Replacing side chains on a minibinder against NifX

The target was the nitrogen fixation protein NifX from Campylobacterales, possibly just one domain of it. The site combined helical surface with exposed strands and nearby loops, and the binder was a helical miniprotein of 85 residues. All structures and changes in binding described here were computed, not measured.

Target sequence: MNNFFKIKIIGNNIKGYAMKVAFATKDLENINDHFGWAKQFAIYEISKDGSSLVEVVKTAEDIEDENSKIESKIEALKGASIVYCEAIGSTAAAKVVQNRIHPMKVTEPTSIQSAISSLKNMLNGNPPPWIKRIVANEGGAL

Starting binder sequence: SIIEIVDALVDLASEKLILAAKAKEKGDKKKEKELLDEAVKKMEKDGGDIPFVQKLVKYVKNSKESPGEKALEMRVMSKQWQINQ

The predicted pose of the binder on its target:
């Protein structure tokens, strides 16, 4: 039996202020995996006021079918707007972008919590145009 | 703002690169080169004094990737740069 944690906000989920962000991670602490080889992703909901881990996704690694591997990961990440990873190949990046997910590559050792803090600070400040579009599409109430 | 200028410029330049990719698929090397040059020229004209745009121009000129791959990478680079500002 698996428990899935969701933050339930009485009155309404503030959808317009939240986004889903996935992290390719070997240890659930650091963004330390290549998208193509990642076997798990941590998925967070992030808003101006907080963050919560909403899902840990394990992807099938035993599939030899190359056309299914990338698609399986994208399906597992459905609903996320961003996926953080150490690296991503051009074929996988193209498919991820086609599915409206931005592949964010970290260039130095980065913890998940550090990335979340940066995103929260950005949301509380002046987010760039593409982030504003994500938030607007999720909420409709802005 | 400079971020809004870069966002719009990357959109326009990447559209040119997508058209260049379509020309390459048809074997039209002249049109492919023209569209690639137009993307570079637009970025230099409208954003040539912005350091990040200078980086994009160098990437487009020097990378061996196809025009379609360049369009994708340029959008990814821009979004990552914007979020870090």
């Amino acid at each position: 039996m698996n428990n899935f944690f969701k933050i339930k906000i009485i009155g309404n989920n503030i959808k317009g202020y939240a986004m889903k962000v996935a992290f390719a991670t070997k240890d659930l602490e650091n963004i330390n995996d290549h998208f193509g080889w990642a076997k798990q992703f941590a998925i967070y909901e992030i808003s101006k006021d907080g963050s919560s881990l909403v899902e840990v996704v394990k992807t099938a690694e035993d599939i030899e079918d190359e056309n299914s591997k990338i698609e399986s990961k994208i399906e597992a990440l459905k609903g996320a707007s961003i996926v953080y990873c150490e690296a991503i190949g051009s074929t996988a990046a193209a498919k991820v972008v086609q599915n409206r997910i931005h592949p964010m590559k970290v260039t130095e050792p980065t913890s998940i919590q550090s990335a979340i803090s940066s995103l929260k600070n950005m949301l509380n400040g002046n987010p760039p145009p593409w982030i504003k579009r994500i938030v607007a599409n999720e909420g409709g109430a802005l | 703002s400079i971020i809004e200028i870069v966002d719009a410029l990357v959109d326009l330049a990447s559209e040119k690169l997508i058209l260049a990719a379509k020309a390459k698929e048809k074997g039209d090397k002249k049109k492919e080169k023209e569209l690639l040059d137009e993307a570079v020229k637009k970025m230099e004209k409208d954003g040539g004094d912005i350091p990040f745009v200078q980086k994009l121009v160098k990437y487009v000129k020097n990378s061996k990737e196809s025009p379609g791959e360049k369009a994708l990478e340029m959008r990814v680079m821009s979004k990552q740069w914007q979020i870090n500002q």

At the start, the binder met the target through its fourth helix. Leu72 lay against the target's Ala93, Ala94 and Val97, Val76 against Pro103, and Lys79 against His102 and Trp130. The binder's Gln80 touched Met104 and hydrogen bonded to the backbone of Lys105, Gln82 rested on Pro128, and Ile83 sat among Met104, Leu119, Met122, Trp130 and Ile131. Each trial was built on and compared with the best design up to then, called the parent.

The first trial put glutamate in place of Lys22, which in silico lowered affinity sharply. The variant had no reliable bound position. Lys22, in the binder's first helix, had made no stable contact with the target, so no lost contact explained this. Reversing the charge may have disturbed the binder itself.

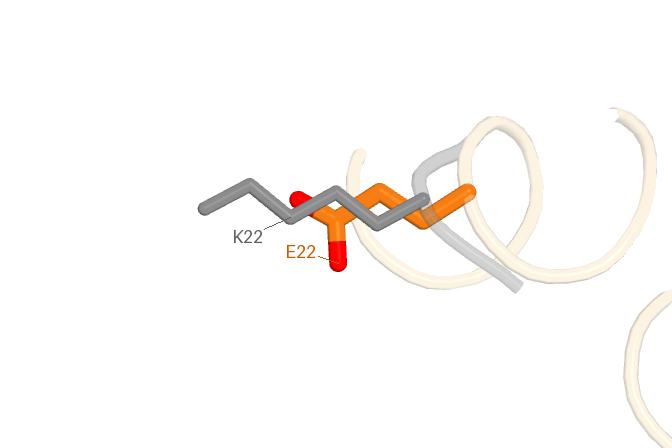
Glutamate in place of binder Lys22, with no target residue near enough to draw; close-ups show old side chains in gray, new ones in orange and target residues in blue. Dashes in these pictures mark polar contacts in a single prediction; the description keeps to bonds found in a majority of the models.

Next came glutamine in place of Ala13, also in the first helix, and predicted binding improved. Neither side chain held on to the target. Elsewhere, the binder's Ile3 picked up the target's Pro129, while Leu72 lost Ala93 and Ile83 lost Ile131. These shifts gave no clear reason for the gain, which was presumably indirect. Gln13 was carried forward.

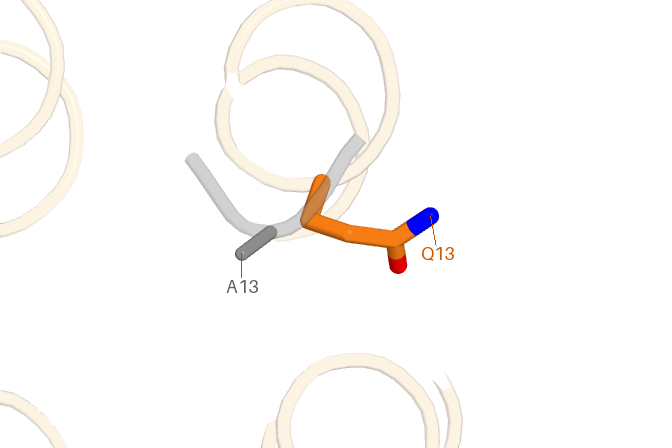
Glutamine in place of binder Ala13, with no target residue within drawing range.

Given aspartate in place of Gly47 and asparagine in place of Gln82, the binder was expected to form its complex far less readily. No convincing complex emerged. Gly47, in the second helix, had been out of steady contact, whereas Gln82 had lain against the target's Pro128 and Trp130. Asparagine keeps the amide but is one carbon shorter, so lost reach was plausible, though this trial could not separate the two replacements.

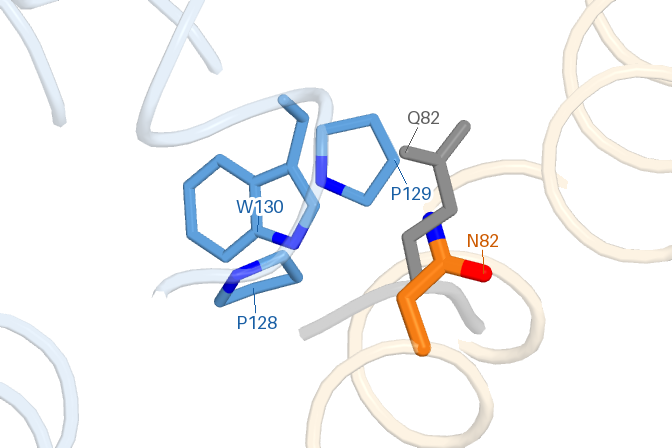
Asparagine in place of binder Gln82, beside target Pro128, Pro129 and Trp130.

With isoleucine in place of Val76, the binder likely ranked above the parent. Valine had only grazed the target's Val97 and His102, while isoleucine settled against both and against Pro103. Its extra carbon probably filled space on this largely nonpolar surface. Along the same helix, Leu72 regained Ala93, Glu69 hydrogen bonded to the target's Ser90, and Glu73 formed a salt bridge with Lys105. The first helix gave up its contacts from Ile3 and Asp7 to Pro129, and Asp7's salt bridge to Arg133. This variant became the parent.

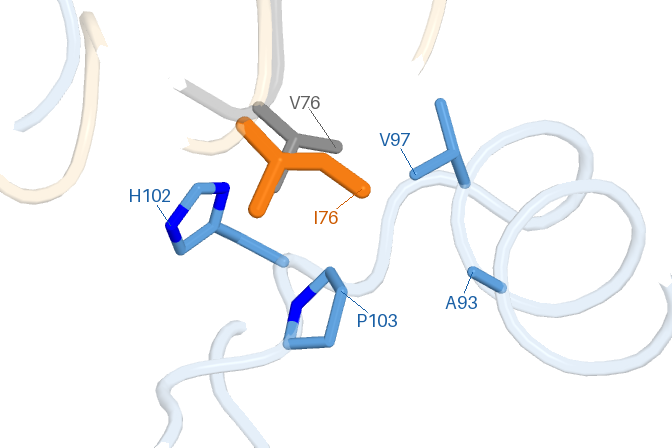
Isoleucine in place of binder Val76, with target Ala93, Val97, His102 and Pro103.

Valine in place of Ile76, together with leucine in place of Gln82, reduced computed affinity greatly. The variant could not be placed on the target with confidence. Ile76 had covered the target's Val97, His102 and Pro103, and Gln82 had touched Pro128. Since valine merely restored the previous parent, which did dock, the lost complex pointed to Leu82. A branched hydrocarbon apparently could not stand in for glutamine there.

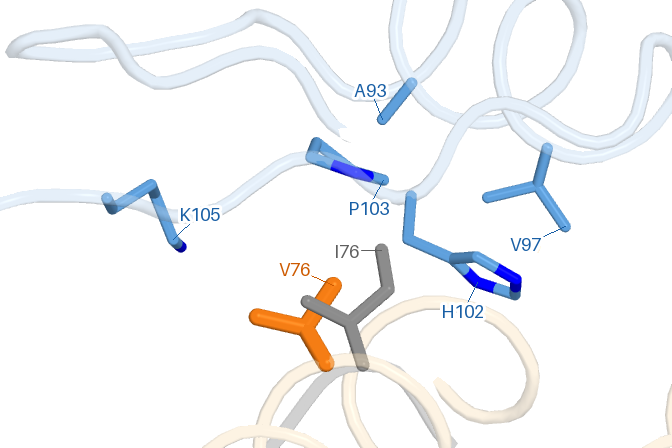
Valine in place of binder Ile76, near target Ala93, Val97, His102, Pro103 and Lys105.

The following trial paired asparagine in place of Arg75 with tyrosine in place of Gln80, and modelled binding improved. Position 75 made no lasting target contact before or after. Tyr80 gave up glutamine's hydrogen bond to the backbone of the target's Lys105, but spread across Met104, Lys105, Val106 and Thr107. A broad aromatic ring can cover a strand and its adjoining loop more fully than a slim amide. The binder's Ile76 also traded Val97 for Lys105, and Ile3 reached Pro128. Tyrosine looked the likelier contributor, though the pair could only be credited jointly here. Both were kept.

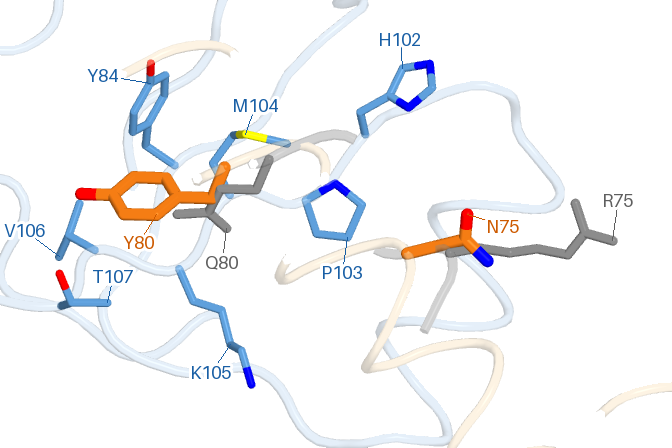
Tyrosine in place of binder Gln80 and asparagine in place of Arg75, with target residues including Met104, Lys105, Val106 and Thr107.

When this parent received valine in place of Ile76 and asparagine in place of Gln82, the complex was predicted to form much less readily. No dependable binding arrangement was found. In the parent, Ile76 lay on the target's Pro103 and Lys105, and Gln82 both touched Pro128 and hydrogen bonded to Trp130. Each replacement shortened an interface side chain, so either could have contributed.

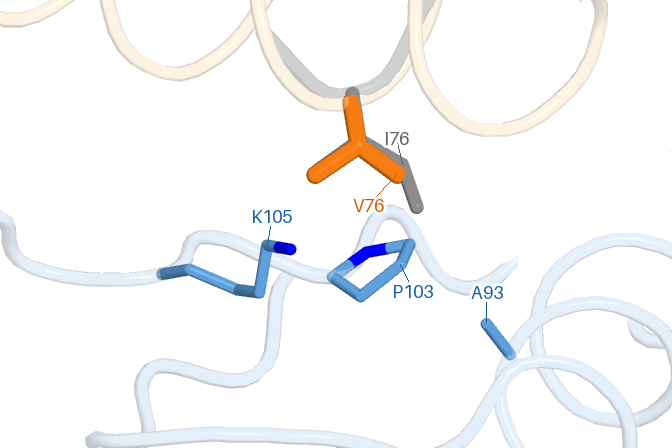
Valine in place of binder Ile76, overlaid on the parent's pose, with target Ala93, Pro103 and Lys105.

With serine in place of Asp7, the binder likely ranked alongside the parent. Asp7 had been touching the target's Pro129, which serine did not, and Ile3 also slipped off Pro128. That both losses cost so little suggested the first helix was peripheral to the interface. The parent stayed as it was.

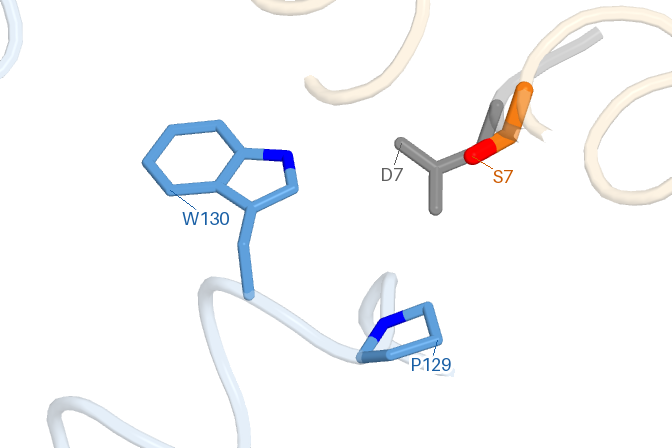
Serine in place of binder Asp7, near target Pro129 and Trp130.

In silico, asparagine in place of Gln82, made alone, lowered affinity drastically. Again the binder found no trustworthy position, so this replacement was enough to account for the collapse of the earlier pairs containing it. Glutamine's length probably let it lie along the target's Pro128 while presenting its amide to Trp130. Asparagine had the amide without the reach, and the earlier leucine had no amide at all. Asparagine's weaker preference for helices may have added to the cost.

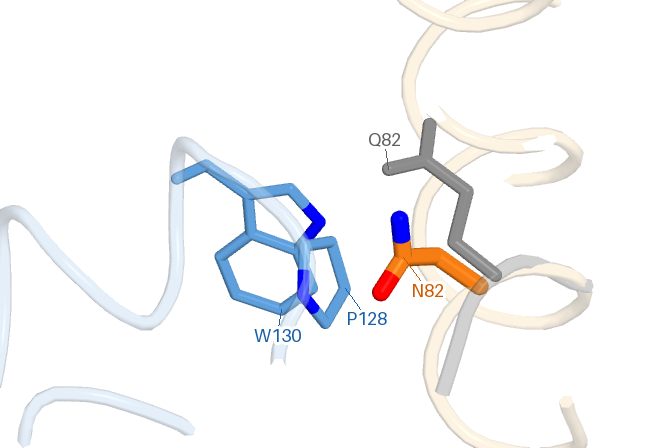
Asparagine in place of binder Gln82, overlaid on the parent's pose, with target Pro128 and Trp130.

Serine in place of Asp7 was then combined with asparagine in place of Gln82, and predicted binding became far worse. The parent's contacts with the target's Pro128, Pro129 and Trp130 gave way to an uncertain complex. This matched the single replacements, with a roughly neutral serine doing nothing to rescue Asn82.

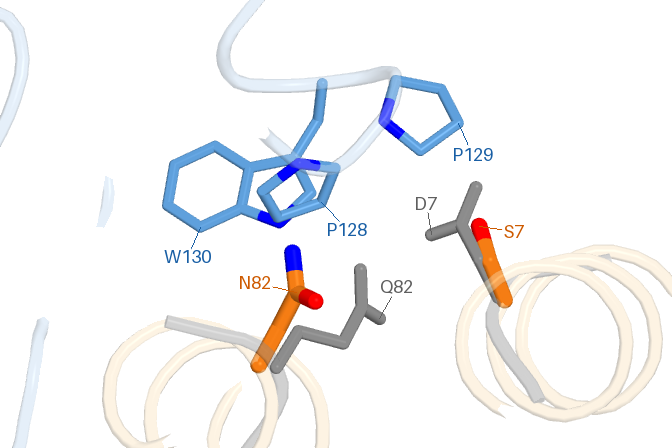
Asparagine in place of binder Gln82 and serine in place of Asp7, overlaid on the parent's pose, with target Pro128, Pro129 and Trp130.

Given only valine in place of Ile76, the binder was expected to form its complex less readily. Valine still touched the target's Pro103 and Lys105, so the contact partners did not explain the drop. The smaller side chain probably filled the same space less snugly, in keeping with the earlier predicted gain from isoleucine.

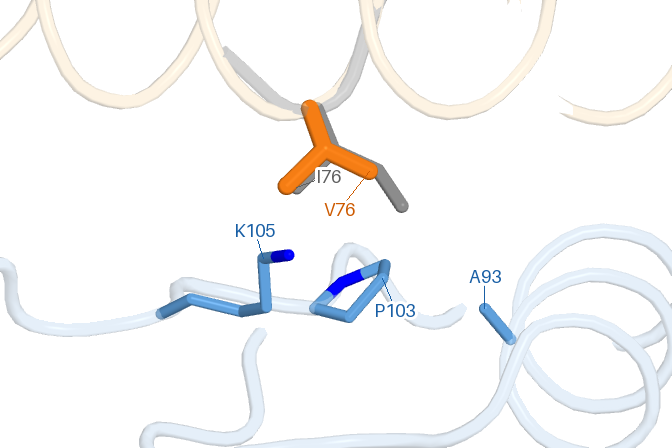
Valine in place of binder Ile76, beside target Ala93, Pro103 and Lys105.

With tyrosine in place of Leu72 and valine in place of Ile83, the binder likely ranked far below the parent. Tyr72 kept the target's Ala94 but lost Ala93, and Val83 kept Met104 and Trp130 but lost Met122 and Ile131. The ring may have sat poorly on the alanine patch, and valine may have left the hydrophobic pocket underfilled. Their shares of the loss were not separated.

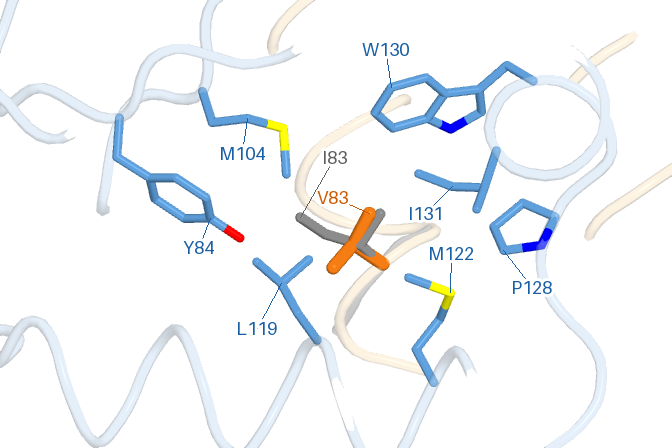
Valine in place of binder Ile83, among target residues including Met104, Met122, Trp130 and Ile131.

Glutamine in place of Tyr80 cut computed affinity steeply. Glutamine recovered its hydrogen bond to the backbone of the target's Lys105 and stayed on Met104, but the ring's packing against Lys105, Val106 and Thr107 disappeared. The binder's Ile76 moved from Lys105 to His102, Ile3 left Pro128, and Lys79 gained a backbone hydrogen bond to Trp130. Because Asn75 was still present, this isolated the value of tyrosine, whose broad coverage seemed worth more than those hydrogen bonds.

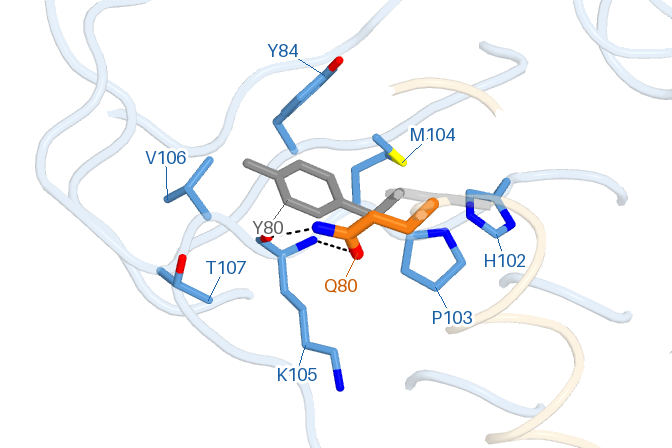
Glutamine in place of binder Tyr80, with target residues including Met104, Lys105, Val106 and Thr107.

Another pairing put glutamate in place of Lys33 and asparagine in place of Gln82, and modelled binding worsened severely. No credible complex remained. Lys33, in the second helix, had no steady partner on the target, while Gln82 had held Pro128 and Trp130. Asn82 had done as much by itself, so little could be learned about Glu33.

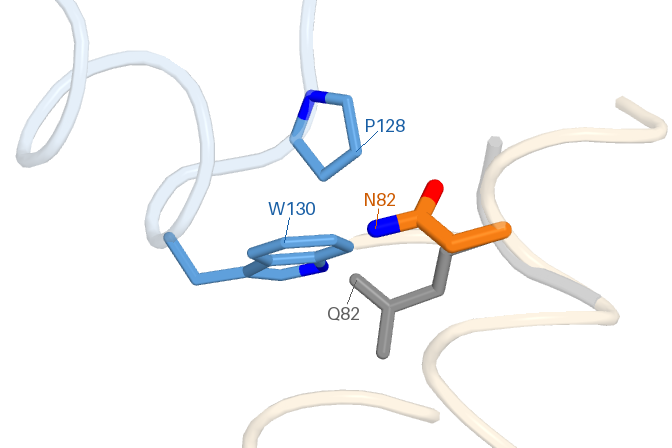
Asparagine in place of binder Gln82, laid onto the parent's pose next to target Pro128 and Trp130.

With phenylalanine in place of Ile83, the complex was predicted to form far less readily. The ring retained the target's Met104, Met122 and Trp130 and exchanged Ile131 for Leu119. Farther along the helix, Glu69 lost both its hydrogen bond and its packing with Ser90. Ile3 shifted from Pro128 to Pro129, and neither a salt bridge from Asp7 to Arg133 nor a backbone hydrogen bond from Lys79 to Trp130 compensated. The bulkier ring may have nudged the whole helix out of its seat, suggesting that shape mattered as well as hydrophobicity.

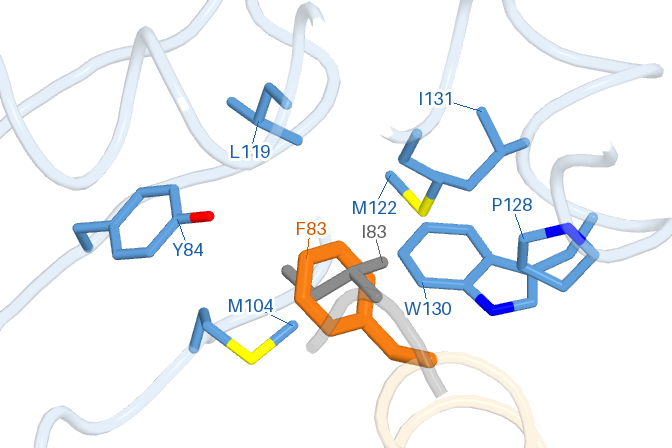
Phenylalanine in place of binder Ile83, among target residues including Met104, Leu119, Met122, Trp130 and Ile131.

With glutamine in place of Glu73, the binder likely ranked below the parent. The salt bridge to the target's Lys105 became a neutral hydrogen bond, and both Ile76 and Tyr80 stopped packing against that lysine. The negative charge probably attracted Lys105 and also held its long side chain where those binder residues could lean on it.

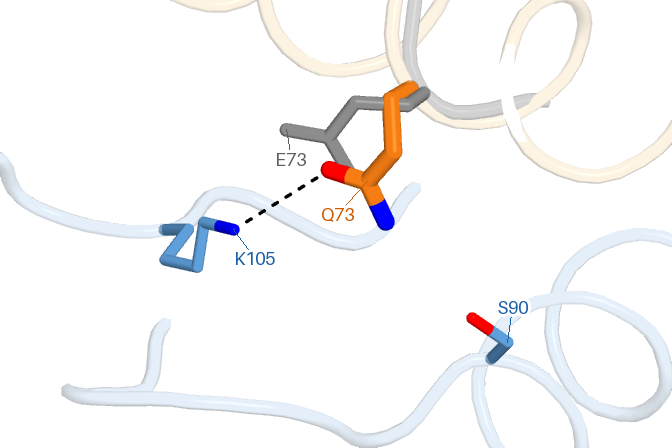
Glutamine in place of binder Glu73, with target Ser90 and Lys105.

In silico, leucine in place of Lys42 left affinity about the same. Neither residue at this second-helix position engaged the target steadily. The binder's Ile83 gained a contact with the target's Tyr84, without evident benefit, and the replacement was not kept.

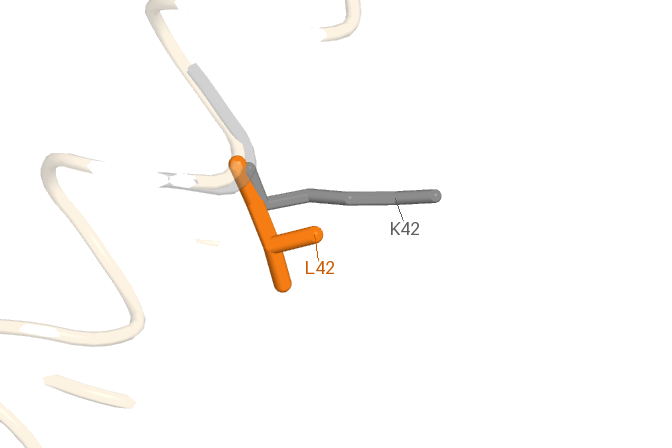
Leucine in place of binder Lys42, with no target residue close enough to show.

The best design overall was therefore the parent carrying Gln13, Asn75, Ile76 and Tyr80. It was predicted to bind far better than the starting design, with a confidently modelled interface.

Final binder sequence: SIIEIVDALVDLQSEKLILAAKAKEKGDKKKEKELLDEAVKKMEKDGGDIPFVQKLVKYVKNSKESPGEKALEMNIMSKYWQINQ

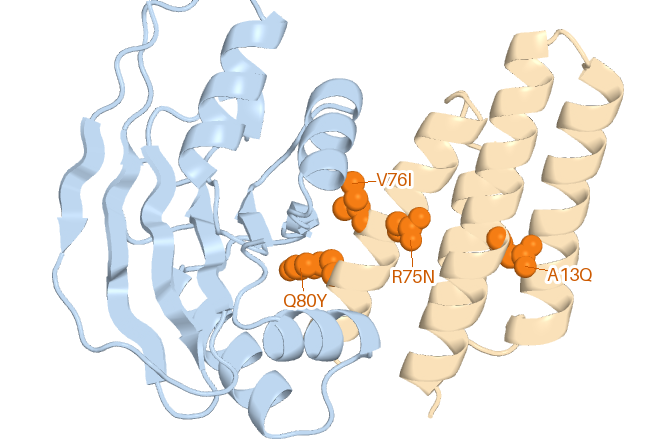
The whole final complex, with the target in pale blue, the binder in pale orange and side chains differing from the start as orange spheres.

Taken together, the predictions favored a binder whose fourth helix carried the interface with closely fitted side chains. They favored isoleucine at binder position 76 against the target's Pro103 and Lys105, tyrosine at 80 across Met104 to Thr107, glutamine at 82 against Pro128 and Trp130, and isoleucine at 83 in the pocket of Met104, Met122, Trp130 and Ile131. A negative charge at 73 suited the target's Lys105. The binder's Glu69 on Ser90, Leu72 on Ala93 and Ala94, and Lys79 on His102 and Trp130 completed that face, though none was tested alone.

The predictions argued most consistently against asparagine at binder position 82, and also against leucine there, valine at 76, glutamine at 73 or 80, phenylalanine at 83, and Tyr72 combined with Val83. Positions 7 and 42 tolerated the replacements tried. Lying outside the interface did not guarantee tolerance, however, since the models favored glutamine at 13 and strongly disfavored glutamate at 22.